# Tuning a nanobody against Alba

Our target was Alba, a DNA- and RNA-binding protein from the archaeal group Nitrososphaerota. The site spanned a helical surface and a nearby loop leading into a strand.

Target sequence: MSSEASEVKESEVKESEVKESEVKESNRDAGGTRDTIFIGKKPLMAYVTATLIQLASIPKVSIKARGMSIGRAVDVAQIISRKTENAGYTIGDIKIGSESLESKDGRQRNVSTIDIEVKRT

Starting nanobody: QVQLVESGGGLVQAGGSLRLSCAASGSISSADFTGWYRQAPGKQRELVAAITRSGRTSYADSVKGRFTLSRDNAKNTVYLQMNSLKPEDTAVYYCNVLDGQFYWGQGTQVTVSS

The two are predicted to dock like this:
Amino acid sequence: MSSEASEVKESEVKESEVKESEVKESNRDAGGTRDTIFIGKKPLMAYVTATLIQLASIPKVSIKARGMSIGRAVDVAQIISRKTENAGYTIGDIKIGSESLESKDGRQRNVSTIDIEVKRT
Amino acid sequence: QVQLVESGGGLVQAGGSLRLSCAASGSISSADFTGWYRQAPGKQRELVAAITRSGRTSYADSVKGRFTLSRDNAKNTVYLQMNSLKPEDTAVYYCNVLDGQFYWGQGTQVTVSS
Repeated sequence: MSSEASEVKESEVKESEVKESEVKESNRDAGGTRDTIFIGKKPLMAYVTATLIQLASIPKVSIKARGMSIGRAVDVAQIISRKTENAGYTIGDIKIGSESLESKDGRQRNVSTIDIEVKRT
Repeated sequence: QVQLVESGGGLVQAGGSLRLSCAASGSISSADFTGWYRQAPGKQRELVAAITRSGRTSYADSVKGRFTLSRDNAKNTVYLQMNSLKPEDTAVYYCNVLDGQFYWGQGTQVTVSS
């Protein structure tokens, strides 16, 4: 997975015209924005490290996942809040939900989602 | 259990450099995560640099380009090279290691005078 956000303008929006819907959905798997981390297939410690680094700059980060990645999102949040001891990280709001996604065969599927807020106190 | 001892802190003028060391009592090459945190008076500890087991490093925006983390597995030691120091870098610097759980050192004071 690559996240070359610094060059988004010139090599970007058109580079994978063939995968516009995939690009929109793959941002959820590629790590997300400054205050949001989307859990995908990378090793858990990549997400833990990215989250901790962002929390050095901002007070709250949203850890998001869907479907089979939900357990991984919980693991990331727990590593940060429980295994850093009194480093000042806590879990805030947790929201669960559902999304309707179009599978490759054209059918709509509902997948579960989670949004776990991790914050620096 | 892992014991960590930081060293290399001190008083330095702005623009100067310091190199922090974190010596571990056990192997750090098997640790999932090794990091340097800092805590200024009245503030929470914040992560400034980290290295994963595979050797991938990451840095807080406030220190990118100025701080470099390196690891010497043979000596079970992690270093933080701090260049172009600013008064805002004044803090107690702690290393930590994730190996089953997070372990912390006692910290070393860095004071950057203007």

Every complex here was modeled, and every binding outcome was a prediction rather than a measurement. Residues were numbered sequentially along each chain, without an antibody scheme. Each candidate mutated the best binder so far, which we'll call the parent.

## 1. S58I

We began in the binder's CDR2, where Ser58 lay against target Ile53. With S58I, the modeled binder appeared to bind about as tightly. Isoleucine kept that contact, while the pose shifted and binder Phe33 left target Thr49.

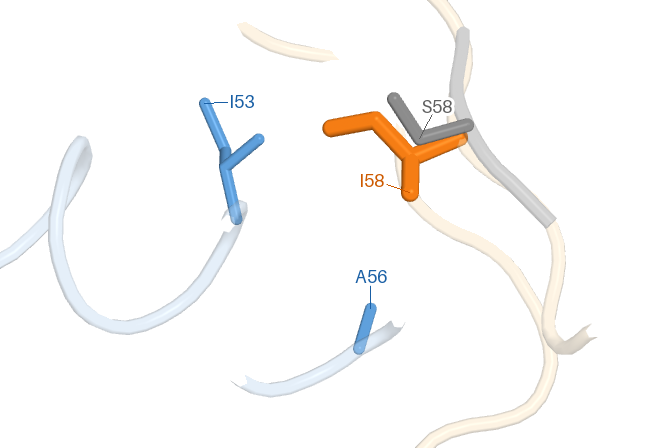
S58I, with the old side chain gray, the new one orange, and target Ile53 and Ala56 blue. Only one of the repeated predictions is pictured each time, with dashes for its possible hydrogen bonds; the description keeps to bonds found in a majority of the models.

## 2. S58F

S58F put a ring in place of the same serine beside target Ile53. Were it made, binding would be expected to stay much the same. Phenylalanine also reached target Ala56, but extra surface here apparently bought nothing.

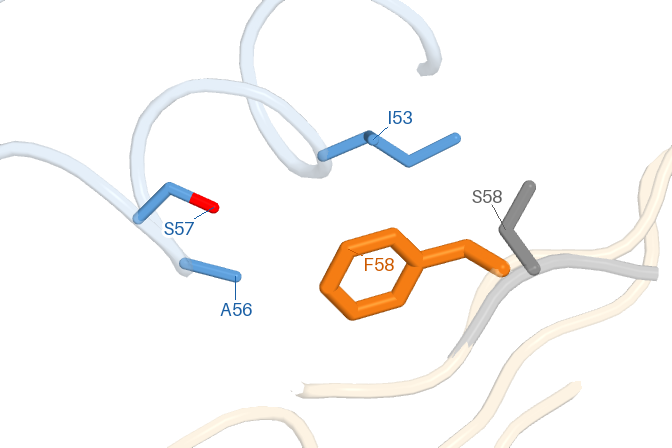
S58F with target Ile53, Ala56 and Ser57.

## 3. T52I+R56N+S58G

Binder Thr52 grazed target Thr49, binder Arg56 had no steady partner, and binder Ser58 met target Ile53. The predicted change in binding for T52I+R56N+S58G was negligible. The new isoleucine engaged both target residues, asparagine stayed free, and glycine nearly lost contact, so a gain may have offset a loss.

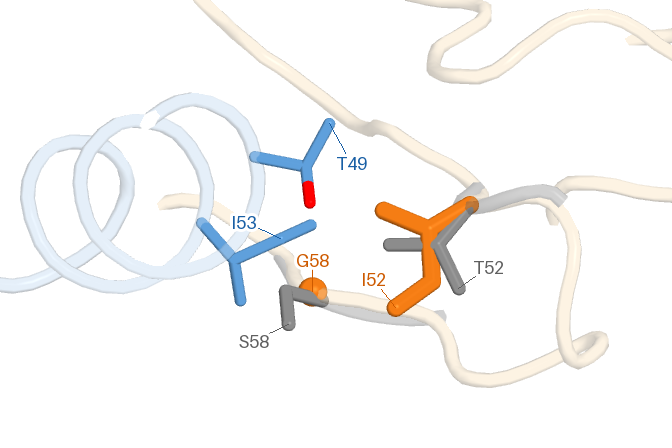
T52I and S58G with target Thr49 and Ile53.

## 4. S58A

S58A removed the hydroxyl from the serine facing target Ile53. Following this mutation, the complex was predicted to be more stable, and this candidate became the parent. Alanine kept the contact, and binder Arg45 now met target Asn86, hydrogen-bonding to its backbone. A small nonpolar group probably suited the neighboring isoleucine better than a polar or bulky one.

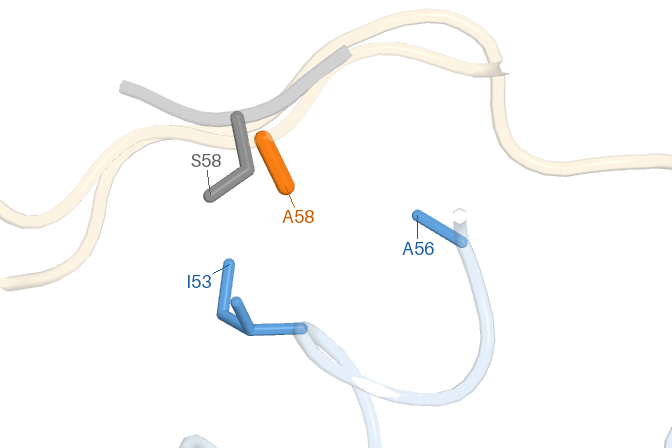
S58A with target Ile53 and Ala56.

## 5. D32N

Let's talk about D32N, which neutralized a CDR1 aspartate resting on target Met45. It didn't appreciably change predicted binding. Asparagine only brushed target Met45 and Thr49. Binder Arg45 also lost its new hydrogen bond, suggesting that bond was dispensable.

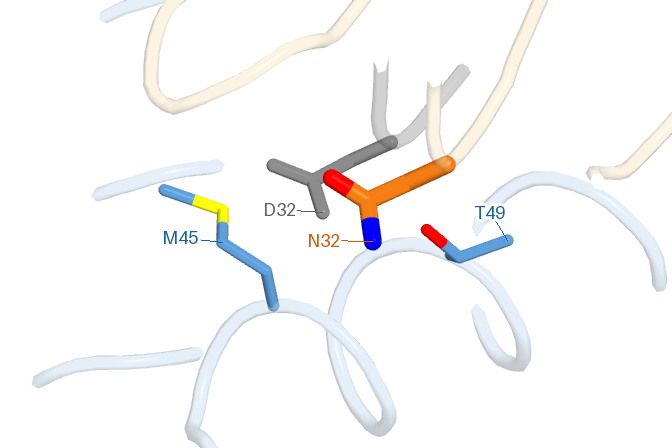
D32N with target Met45 and Thr49.

## 6. T34M

Binder Thr34 made no lasting contact with Alba. With T34M introduced, computed affinity held steady. Methionine found no partner either, so this position probably lay outside the interface.

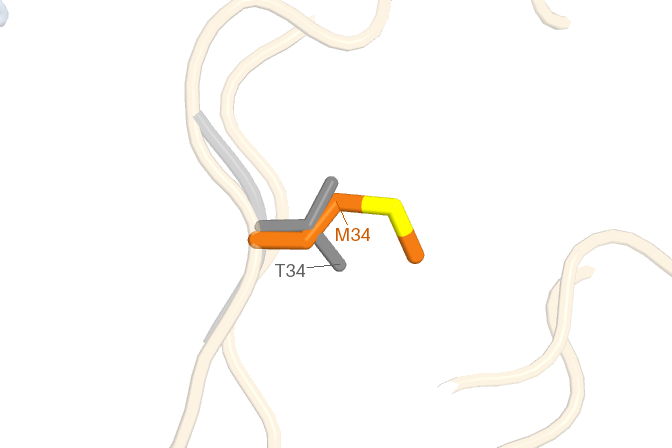
T34M, with no target residue close enough to show.

## 7. F33V

Binder Phe33, in CDR1, covered target Thr49 and Leu52. With F33V, the modeled binder appeared to bind less tightly. Valine retained the threonine but fell short of the leucine, and binder Arg45 lost its hydrogen bond. Since that bond had vanished harmlessly before, the missing hydrophobic contact was the likelier cause.

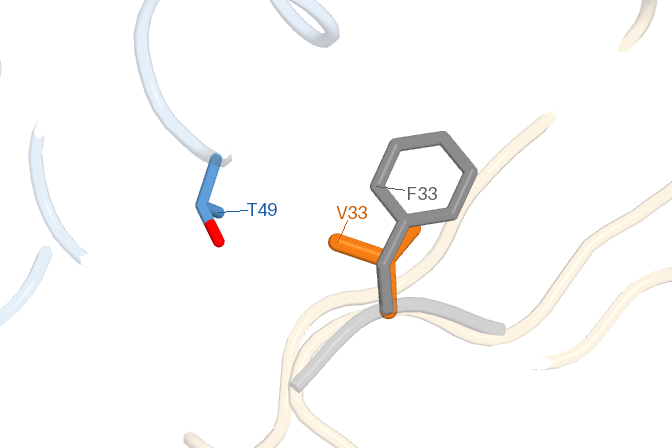
F33V with target Thr49.

## 8. T34V+R53S+A58G

Of binder Thr34, Arg53 and Ala58, only the alanine steadily touched the target, at Ile53. If T34V+R53S+A58G were made, binding would be expected to remain about level. Valine and serine stayed out of contact, and glycine hardly reached the target. The contacts didn't explain why losing the methyl group was tolerated.

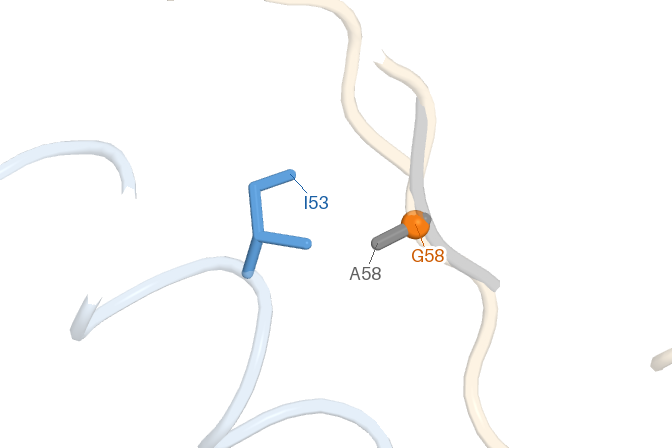
A58G with target Ile53.

## 9. F33W+T57I+G100V

Binder Phe33 sat on target Thr49 and Leu52, binder Thr57 lacked a partner, and binder Gly100 skimmed target Met45 and Lys83. The predicted change in binding for F33W+T57I+G100V was an increase, and all three mutations joined the parent.

Tryptophan kept the old ring's contacts and added target Ile53, while isoleucine remained free and valine grazed target Lys83. Binder Phe102 traded target Leu52 for Ala87, binder Trp104 gained a hydrogen bond to the backbone of target Glu85, and binder Arg45 left target Asn86. The larger ring plausibly covered the helix better, but no candidate tested it alone.

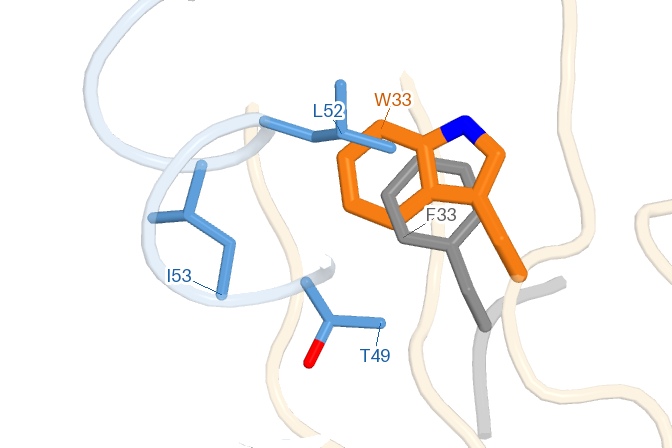
F33W with target Thr49, Leu52 and Ile53.

## 10. Y59A

Binder Tyr59 lightly touched target Ala56 and Ser57. Following Y59A, the modeled complex was about equally stable. Alanine kept those faint contacts, although the pose moved and binder Asp61 lost a hydrogen bond to target Ser57. The ring seemed to contribute little.

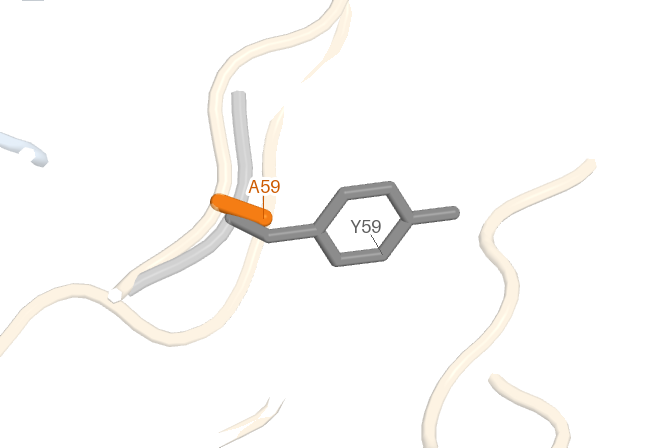
Y59A, with no target residue in range.

## 11. V100E

Let's turn to V100E, which replaced the CDR3 valine grazing target Lys83. It left predicted binding much as it was. You might have imagined a salt bridge, but in the shifted pose glutamate only skimmed that lysine, probably too loosely to matter.

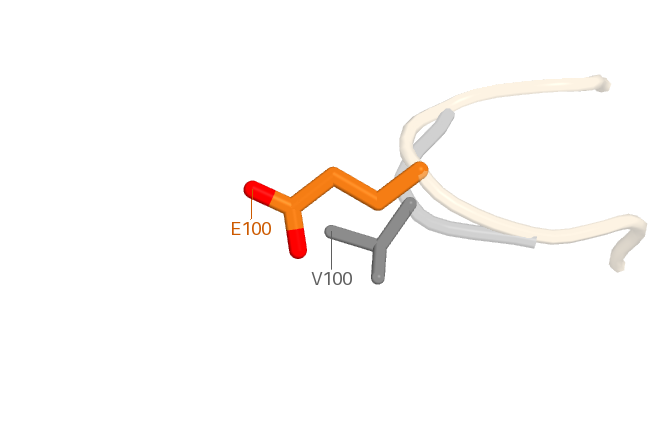
V100E, with no target residue near enough to draw.

## 12. F102Y

Binder Phe102, in CDR3, nestled against target Lys83, Thr84 and Ala87, sharing a backbone-to-backbone hydrogen bond with the lysine. With F102Y introduced, predicted affinity fell. Tyrosine lost that bond and the alanine contact, and binder Trp104 left target Asn86. The added hydroxyl probably fitted poorly in this snug spot.

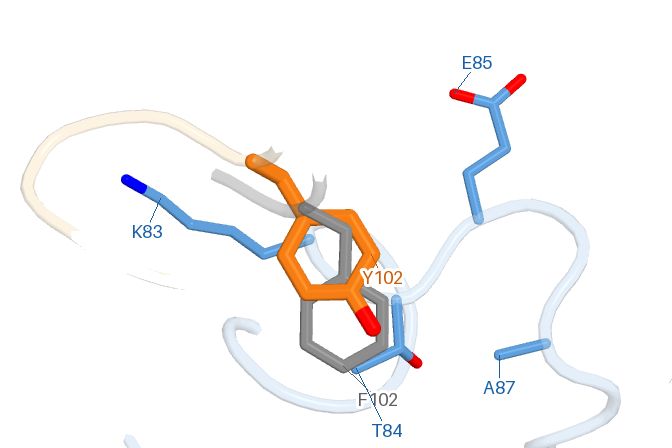
F102Y with target Lys83, Thr84, Glu85 and Ala87.

## 13. R56L+A58G+F102L

Binder Arg56 and Ala58 both leaned on target Ile53, while binder Phe102 held target Lys83, Thr84 and Ala87. With R56L+A58G+F102L, the modeled binder appeared to bind less tightly. Binder Leu56 kept its contact, glycine mostly withdrew, and binder Leu102 retained only target Thr84. Hydrogen bonds to the backbones of target Lys83 and Glu85 disappeared. Losing the ring was a plausible cause, though the mutations weren't separated.

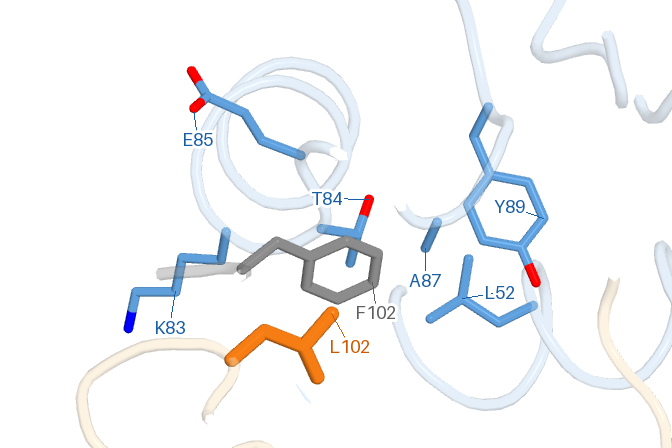
F102L with target Leu52, Lys83, Thr84, Glu85, Ala87 and Tyr89.

## 14. A31F

Binder Ala31, in CDR1, had no steady partner on Alba. If A31F were made, binding would be expected to improve, so this candidate became the parent. The new ring found no partner either. The pose shifted, however: binder Gln101 met target Lys83, and binder Phe102 exchanged its packing against that lysine for target Tyr89. The benefit was presumably indirect.

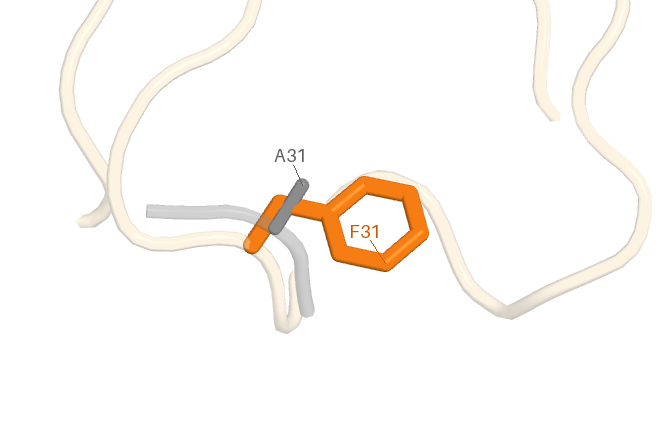
A31F, with no target residue close enough to show.

## 15. D32I+T52R+V100T

Binder Asp32 rested on target Met45, binder Thr52 on target Ile53, and binder Val100 brushed target Met45 and Lys83. The predicted change in binding for D32I+T52R+V100T was a large decrease. Isoleucine and arginine kept their predecessors' partners, and threonine grazed the lysine. But the pose shifted, separating binder Arg56, Phe102 and Trp104 from target Ile53, Tyr89 and Asn86, respectively. The long, charged arginine may have disturbed the fit, although any of the mutations could have contributed.

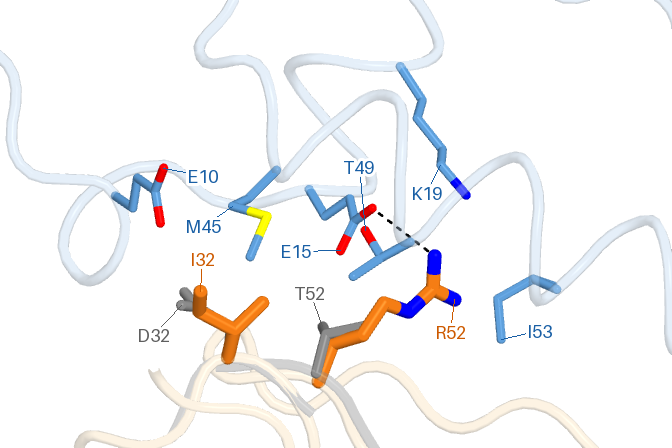
T52R and D32I with nearby target residues, including Met45, Thr49 and Ile53.

## 16. T52M

T52M changed only the binder threonine lying against target Ile53. Following this mutation, the complex was predicted to be less stable. Methionine added target Thr49, but the binder moved: its Tyr37 and Phe102 left target Tyr89, and its Arg56 left target Ile53. Since isoleucine had been tolerated in an earlier combination, this position may have preferred compact, branched side chains.

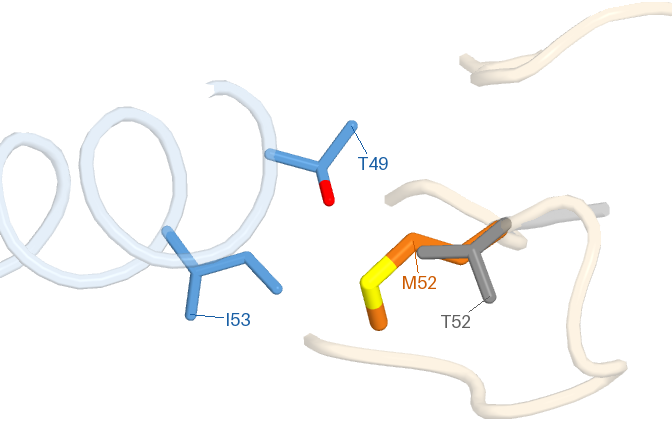
T52M with target Thr49 and Ile53.

## 17. Y59S

Let's consider Y59S, at the binder tyrosine that skimmed target Ala56 and Ser57. It made little difference to predicted binding. The pose shifted and serine just grazed target Ala56, again suggesting a peripheral position.

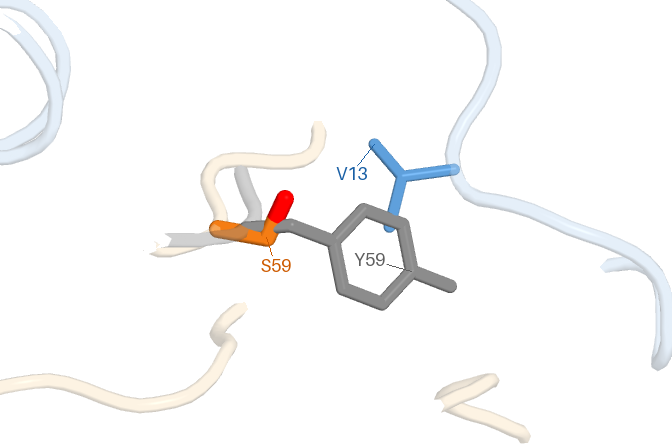
Y59S with target Val13.

## What Alba asked of a binder

The best design was candidate 14, carrying A31F+F33W+T57I+S58A+G100V, and its predicted binding was far better than the starting nanobody's.

Final sequence: QVQLVESGGGLVQAGGSLRLSCAASGSISSFDWTGWYRQAPGKQRELVAAITRSGRIAYADSVKGRFTLSRDNAKNTVYLQMNSLKPEDTAVYYCNVLDVQFYWGQGTQVTVSS

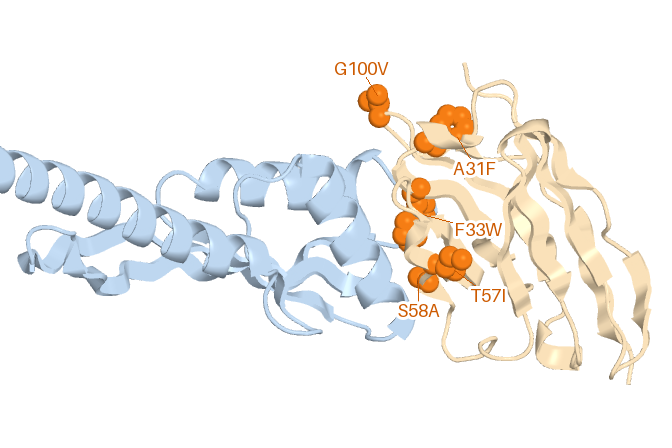
The final complex, with the target pale blue, the binder pale orange, and side chains changed from the start as orange spheres.

The predictions favored two patches. On the helix, they favored a large aromatic at binder position 33, with tryptophan spanning target Thr49, Leu52 and Ile53. Binder Thr52, Arg56 and Ala58 gathered around that same isoleucine, with a compact side chain preferred at 52 and a small nonpolar one at 58.

Around the loop, they favored binder Phe102, which touched target Leu52, Thr84, Ala87 and Tyr89 and hydrogen-bonded to the backbone of target Lys83. The binder's framework supported it, with Trp104 and Tyr37 hydrogen-bonding to the target's Glu85 backbone and Tyr89, respectively.

Phenylalanine was also favored at binder position 31 despite making no steady contact, while positions 34 and 59 tolerated change. The predictions argued against shrinking binder position 33, putting a long side chain at 52, or replacing phenylalanine at 102, even with tyrosine.